# Designing a nanobody against an I42 family protease inhibitor

A lysine near the start of the target chain stood out at this site: the starting nanobody met it with both backbone hydrogen bonds and a salt bridge. The target was a protease inhibitor I42 family protein from an Ignavibacteriota bacterium. All structures here were modeled, so every effect on binding is a prediction rather than a measurement.

Target sequence: MDDQKLIITNDSDGKTFMINQNNYFIVRLVENPTTGFQWELERIHDNILSLEQETFIQPVDEGMGASGFKEYLFYAKSPGKQYIKFKNWRAWEGEESAIDNFHIIIEVIK

Starting nanobody: QVQLVESGGGLVQAEGSLRLSCLVSGDYGGSGLLGWYRQAPGKQREFVARISGSGDTDYADSVRGRFTISKDNSKKTLYLQMGSLQPEDTAVYYCRLLGLTDYWGQGTQVTVSS

Modelled complex:
């Protein structure tokens, strides 16, 4: 059935996932924007995967200053291997500000 | 919040054609994956066709070559052009916005008579 979503979270740093062509998956990363640190997706080649949506979700009952989730919806366009890398940084402070990194490898198969 | 409303279903003879429409309303910005699913009596709902935000399409093998999915972003409308219809295509057809939150339409009946 095509009703369930693959959701990849912080626990999967460094892992490889196999995804069928024309399917999709979600990357969900914990983020606390009140600190000024935000996840940023490093540039990808859009001939294998495309980023379809990106949003931040704040849990409504967690109060001021609570962490939420940064979510990315990816579509598997063509067979191939794509590294996906994210950094958690304050962009105005430059690369030296990065406090965390996350990466996965996606193998799109026919 | 997003709402999906299908239209264009009906009764058609075998080998006929039909075009389904799905109006996407609410807080829809044009992102996410739009698709068609169908459920025949006594069967599980099955995938029919999908179109990505960039226009990449995929089809179930049973409809490939006969059905065409398309969208008009300015009208926020998803289409399914169905050709060479057969009795086995009889089903309720559902529109789906597959995104970080999933949305489904109420469905539209398509009946193909022999």
């Amino acid at each position: 059935m095509d009703d369930q979503k693959l959701i990849i979270t912080n626990d999967s740093d460094g892992k490889t996932f196999m995804i069928n062509q024309n399917n999709y998956f979600i990357v969900r990363l914990v983020e606390n924007p009140t600190t000024g640190f935000q996840w940023e997706l490093e540039r990808i080649h859009d001939n294998i995967l495309s980023l379809e949506q990106e949003t931040f979700i704040q849990p409504v009952d967690e109060g001021m200053g609570a962490s939420g989730f940064k979510e990315y919806l990816f579509y598997a366009k063509s067979p191939g291997k794509q590294y996906i890398k994210f950094k958690n940084w304050r962009a105005w402070e430059g690369e030296e500000s990065a406090i965390d990194n996350f990466h996965i490898i996606i193998e799109v198969i026919k | 919040q997003v709402q999906l409303v299908e239209s264009g279903g009906g009764l058609v003879q075998a080998e006929g054609s039909l075009r389904l429409s799905c109006l996407v309303s609410g807080d829809y910005g044009g992102s996410g994956l739009l698709g068609w699913y169908r459920q025949a009596p006594g069967k599980q709902r099955e995938f029919v066709a999908r179109i990505s935000g960039s226009g990449d399409t995929d089809y179930a093998d049973s409809v490939r070559g006969r059905f065409t999915i398309s969208k008009d972003n300015s009208k926020k409308t998803l289409y399914l052009q169905m050709g060479s219809l057969q009795p086995e295509d009889t089903a309720v057809y559902y529109c789906r916005l597959l995104g970080l939150t999933d949305y489904w339409g109420q469905g539209t009946q398509v009946t193909v008579s022999s």

Numbering runs sequentially along each chain and follows no antibody scheme. The lysine was target K5, held by G99, L100 and D102 in the binder's third recognition loop, CDR3. Nearby target strands offered Y24, I26, L73 and Y75 for packing, with E52, Q53 and E71 as polar partners. The binder's CDR2 reached target N22 and K77. All mutations were in the binder.

## 1. R50H+D58F

R50H+D58F scored above the starting design and became the best design so far. Both CDR2 residues had hydrogen-bonded to target N22. Now H50 lay against target Y75 and hydrogen-bonded to it, while F58 rested on target Y75 and K77. Rings plausibly suited this tyrosine surface, but the whole pose also moved. Binder R45, F47 and D61 picked up target M1, N22 and K110, respectively, while binder L33 and S52 lost some packing.

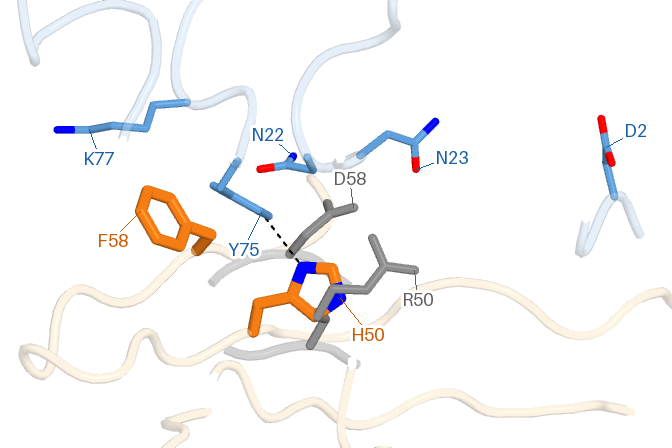
R50H+D58F near target N22, Y75 and K77, with old side chains gray, new ones orange and target residues blue. Dashes in these pictures mark polar contacts in a single prediction; the text follows the consensus of the predictions, so the two can differ.

## 2. S52A+D102Y

Computed binding fell sharply with S52A+D102Y. S52 had only grazed target E52, whereas D102 had formed a salt bridge with target K5 and a hydrogen bond to target Y24. Losing that charge was the likelier cause, although the mutant could not be placed reliably enough to read new contacts.

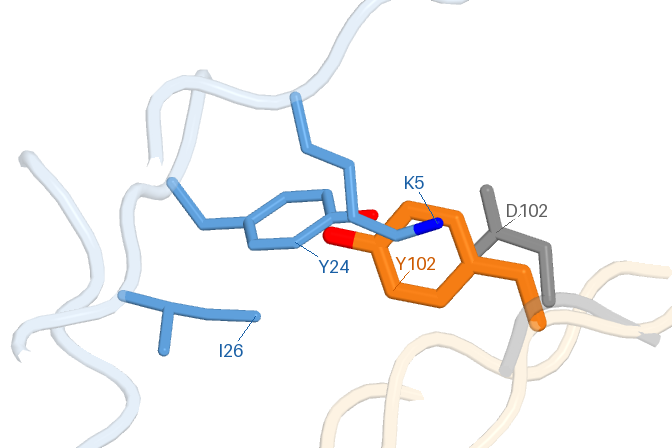
D102Y laid onto the earlier pose, beside target K5, Y24 and I26.

## 3. F58S+L98F

F58S+L98F scored far below the best design so far. Serine removed the ring that had covered target Y75 and K77, and phenylalanine enlarged the side chain that had met target Y24. With no trustworthy complex, lost packing and crowding both remained possible.

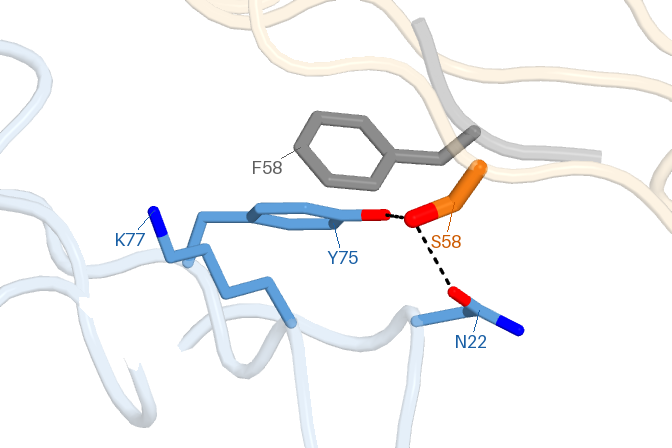
F58S with target N22, Y75 and K77.

## 4. Y59W+D102S

Y59W+D102S was expected to hurt binding badly. Y59 had sat at the fringe, brushing target N22, while D102 had paired with target K5. Serine can hydrogen-bond but cannot form a salt bridge, which may explain why no dependable pose emerged.

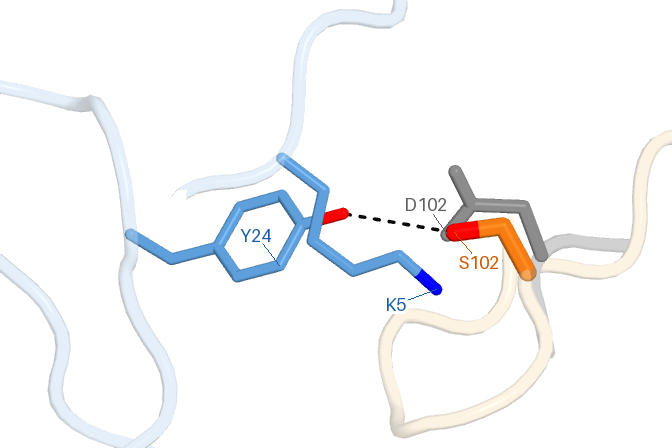
D102S beside target K5 and Y24.

## 5. L98P+D102N

With L98P+D102N, computed binding went far down. Asparagine kept roughly the shape of aspartate but lacked its charge for target K5. Proline replaced the leucine against target Y24 and would also constrain the CDR3 backbone. The pose was uncertain, and either mutation could have been responsible.

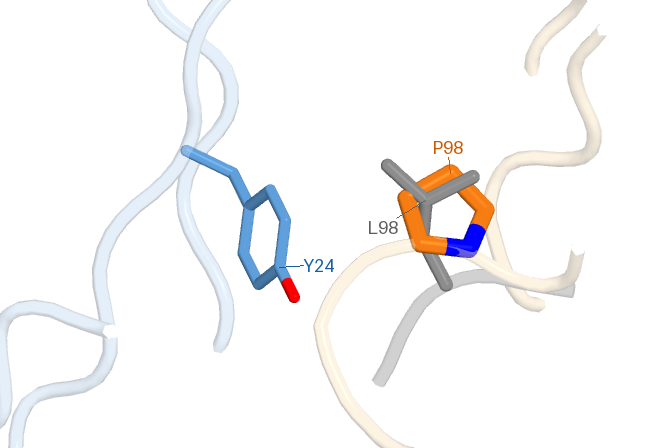
L98P laid onto the earlier pose, next to target Y24.

## 6. L100N+D102E

The L100N+D102E mutant scored far below the best design so far. L100 had leaned on target I26 and E71, and asparagine offered less nonpolar surface. Glutamate preserved the charge facing target K5 but lengthened its reach. Keeping that charge was not enough to give this pair a credible pose.

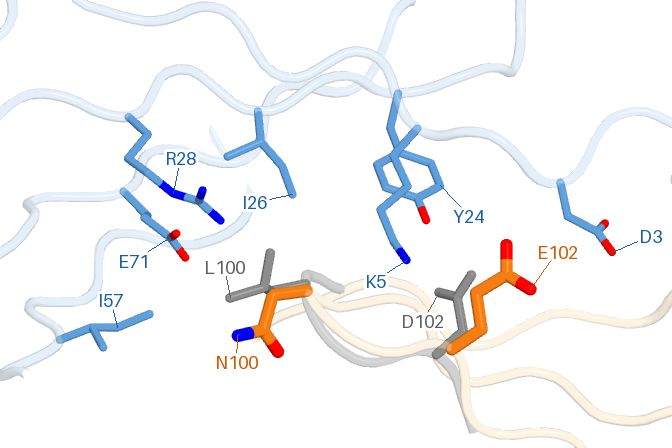
L100N+D102E laid onto the earlier pose, among target K5, Y24, I26 and E71.

## 7. F58R+Y59Q+L100W

F58R+Y59Q+L100W brought a large drop in computed binding. Arginine put positive charge where F58 had touched target K77, glutamine replaced a peripheral ring, and tryptophan added bulk near target I26. Repulsion or crowding was plausible, but the modeled placement was too doubtful to tell.

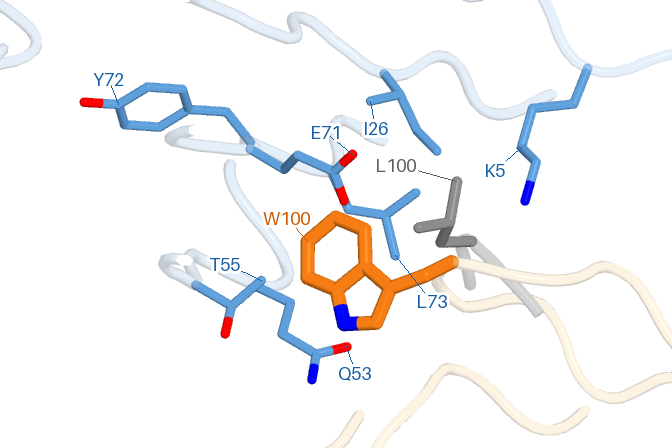
L100W among target I26, Q53, T55, E71 and L73.

## 8. L33E+L98I

L33E+L98I was expected to hurt greatly. In CDR1, L33 had rested against target Y75, and a glutamate there would bring charge to an aromatic surface near acidic target E52. Isoleucine facing target Y24 was chemically the milder change, though no reliable structure separated their effects.

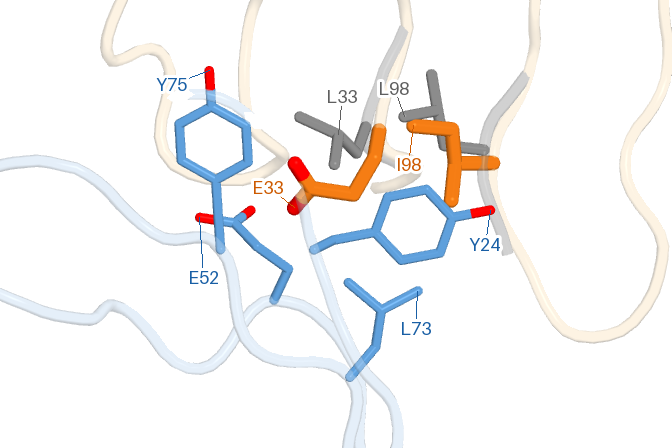
L33E+L98I laid onto the earlier pose, with target Y24, E52, L73 and Y75.

## 9. L33H+F58R

L33H+F58R scored far below the best design so far. Both hydrophobic side chains had contacted target Y75, and both replacements were more polar, with arginine possibly also repelled by target K77. The nanobody's position became uncertain, perhaps because it had lost nonpolar packing against the tyrosine.

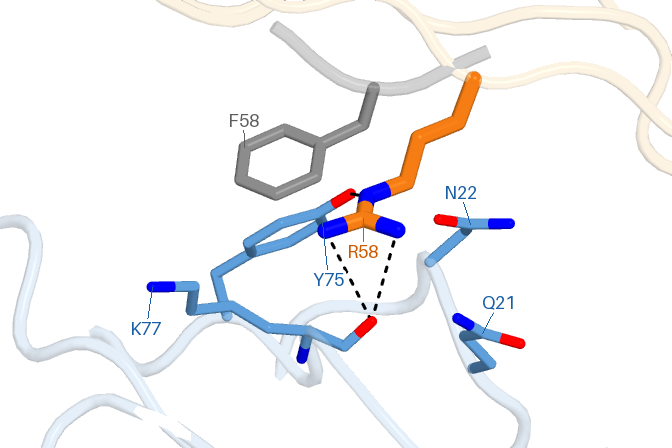
F58R near target Q21, N22, Y75 and K77.

## 10. L33I+L100F

Computed binding went up with L33I+L100F, and both mutations were carried forward. I33 kept target Y75 and added contact with target E52. F100 retained the backbone hydrogen bond to target K5 and spread beyond target I26 and E71 onto Q53, T55, Y72 and L73. Broader packing probably helped, though neither mutation was tested alone.

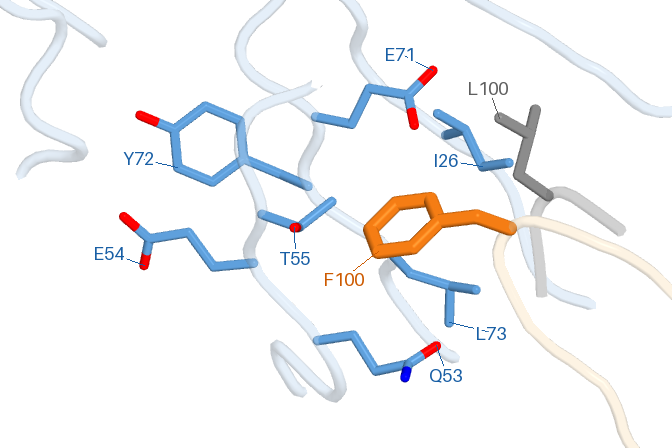
L100F among target I26, Q53, T55, E71, Y72 and L73.

## 11. G53E+F100E

G53E+F100E sent computed binding steeply down. G53 had lain just within reach of target E52, and F100 had covered a patch that included target E71. Each new glutamate would therefore face a like charge. Repulsion and lost packing were reasonable explanations, but there was no convincing pose to check them against.

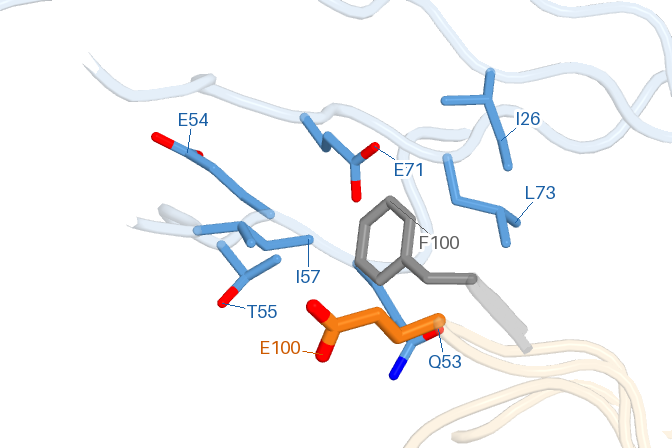
F100E laid onto the earlier pose, near target I26, Q53, T55, E71 and L73.

## 12. D56E+L98I

D56E+L98I was expected to help and became the best design so far. D56 had lacked a consistent partner, whereas the longer E56 formed a salt bridge with target K77. I98 stayed against target Y24, and binder F100 gained a backbone hydrogen bond to target Q53. Since L98I was tolerated here, L33E became the stronger suspect in mutant 8.

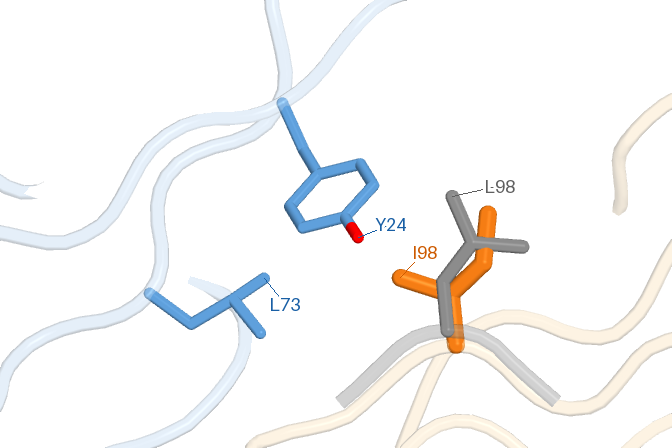
L98I beside target Y24 and L73.

## 13. H50Y+G99N

H50Y+G99N scored far below the best design so far. H50 had both touched and hydrogen-bonded to target Y75, and a larger ring may not have fitted. G99 had skimmed target K5, Q53 and L73, where an added side chain could crowd or strain the loop. The mutant's own contacts could not be established.

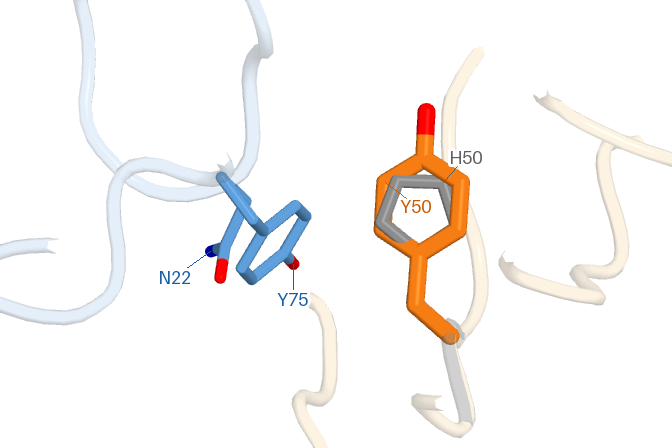
H50Y laid onto the earlier pose, with target N22 and Y75.

## 14. E56D+T57D+F100S

E56D+T57D+F100S scored above the best design so far, and all three were kept. The restored D56 exchanged the salt bridge for packing against target Y75 and K77. Position 57, previously without a steady partner, just brushed target N22. S100 gave up most of the ring's packing and the backbone bond to target K5, but kept contacts with target Q53 and T55 and gained a hydrogen bond to target E71.

Elsewhere, binder S31 settled against target Q53, binder G32 bonded backbone to backbone with target E52, and binder I33 reached target Y24. Binder F58 left target Y75 and K77 for N22, which binder F47 released. The small serine may have let CDR1 sit closer, but its share of the gain was not isolated.

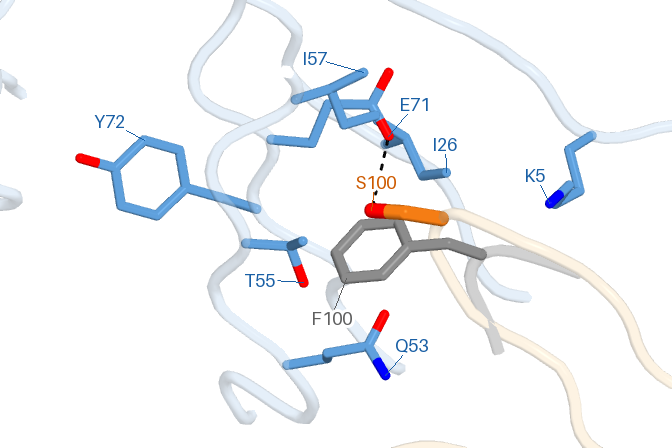
F100S among target K5, I26, Q53, T55 and E71.

## 15. F58Y+R96K

Computed binding dropped heavily with F58Y+R96K. R96 had hydrogen-bonded to target Y24 and the backbone of target D3, whereas K96 held no lasting contact. Y58 lay against target Y75 and K77, and binder F47 and H50 gained contacts, but binder S31 and G32 lost their bonds to target Q53 and E52. Losing arginine's branched hydrogen-bonding group and the CDR1 bonds probably outweighed the gains.

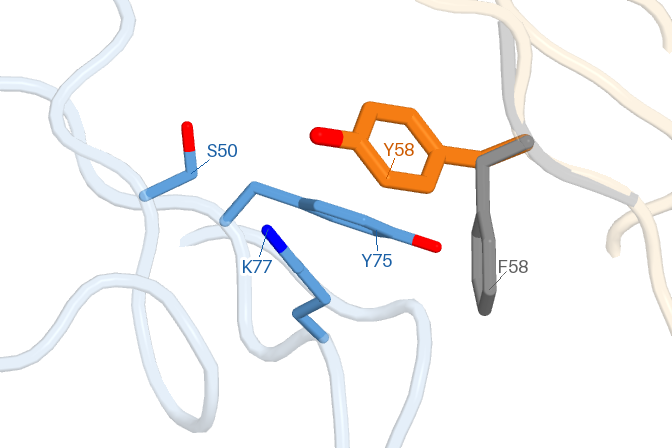
F58Y with the old binder laid onto the new pose, near target S50, Y75 and K77.

## 16. G99Q+D102A

G99Q+D102A was expected to hurt severely. Both residues had held target K5, G99 through its backbone and D102 through its charge. Alanine removed the charge, and glutamine may have disturbed the loop's shape. No well-defined complex resulted.

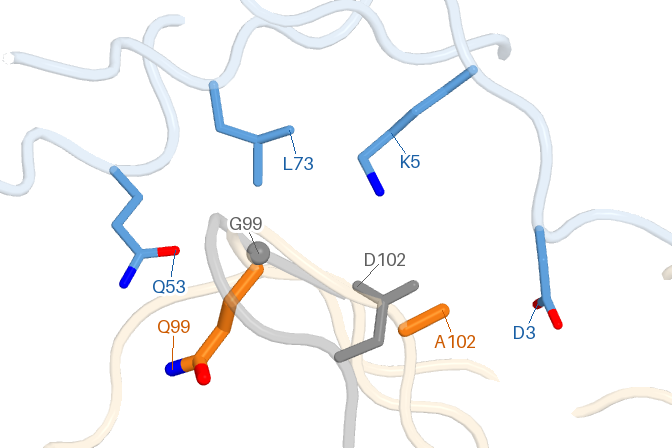
G99Q+D102A with target D3, K5, Q53 and L73.

## 17. G32Y+H50T

G32Y+H50T scored far below the best design so far. G32 had bonded to the backbone of target E52, a close approach that tyrosine might obstruct. H50 had linked target N22, Y24 and Y75, a span probably beyond threonine. The predicted arrangement was too uncertain to distinguish these explanations.

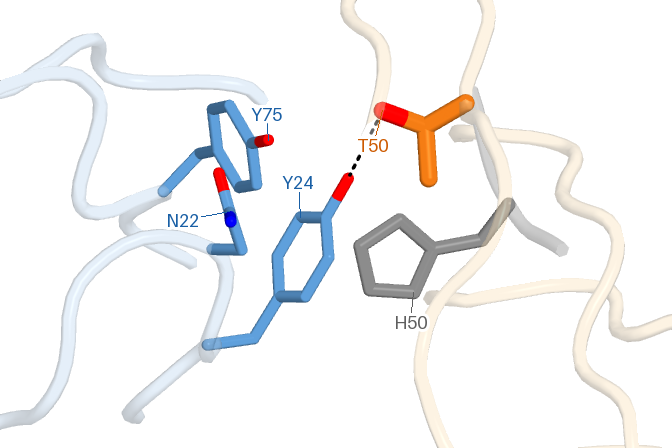
H50T beside target N22, Y24 and Y75.

## The final design and what the target favored

Mutant 14 was the best overall and scored far above the start, with a confidently modeled interface. Its net changes were L33I+R50H+T57D+D58F+L98I+L100S.

Final nanobody: QVQLVESGGGLVQAEGSLRLSCLVSGDYGGSGILGWYRQAPGKQREFVAHISGSGDDFYADSVRGRFTISKDNSKKTLYLQMGSLQPEDTAVYYCRLIGSTDYWGQGTQVTVSS

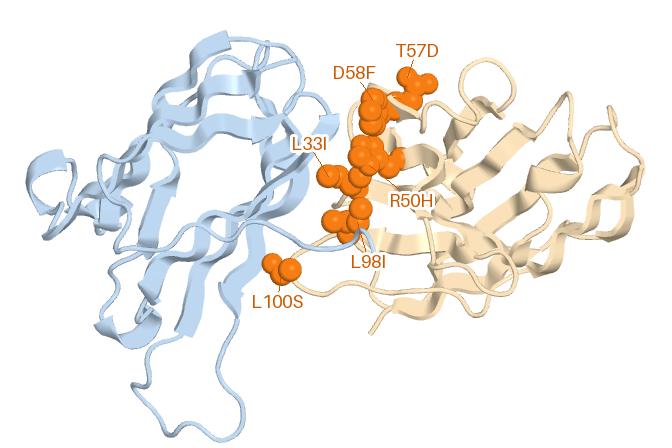
The final complex, with the target pale blue, the binder pale orange and side chains differing from the start as orange spheres.

The predictions favored covering target Y24 and Y75 with aliphatic side chains at binder positions 33 and 98, plus a histidine at 50 that could both pack and hydrogen-bond. They also favored keeping binder F58, binder R96 against target D3 and Y24, and binder D102 opposite target K5. Every replacement of D102 scored far lower, although each came with another mutation. Binder glycines 32, 53 and 99 supplied backbone hydrogen bonds to target E52 and K5.

Binder position 100 allowed different solutions: leucine or phenylalanine packing across the strands or, in the top-scoring combination, serine bonding to target E71. Either acidic residue served at binder position 56 near target K77. Because mutations always came in groups, the cautions are inferences: the predictions argued against enlarging those glycines, putting polar residues at binder position 33, replacing H50, F58, R96 or D102, and aiming like charges at target E52, E71 or K77.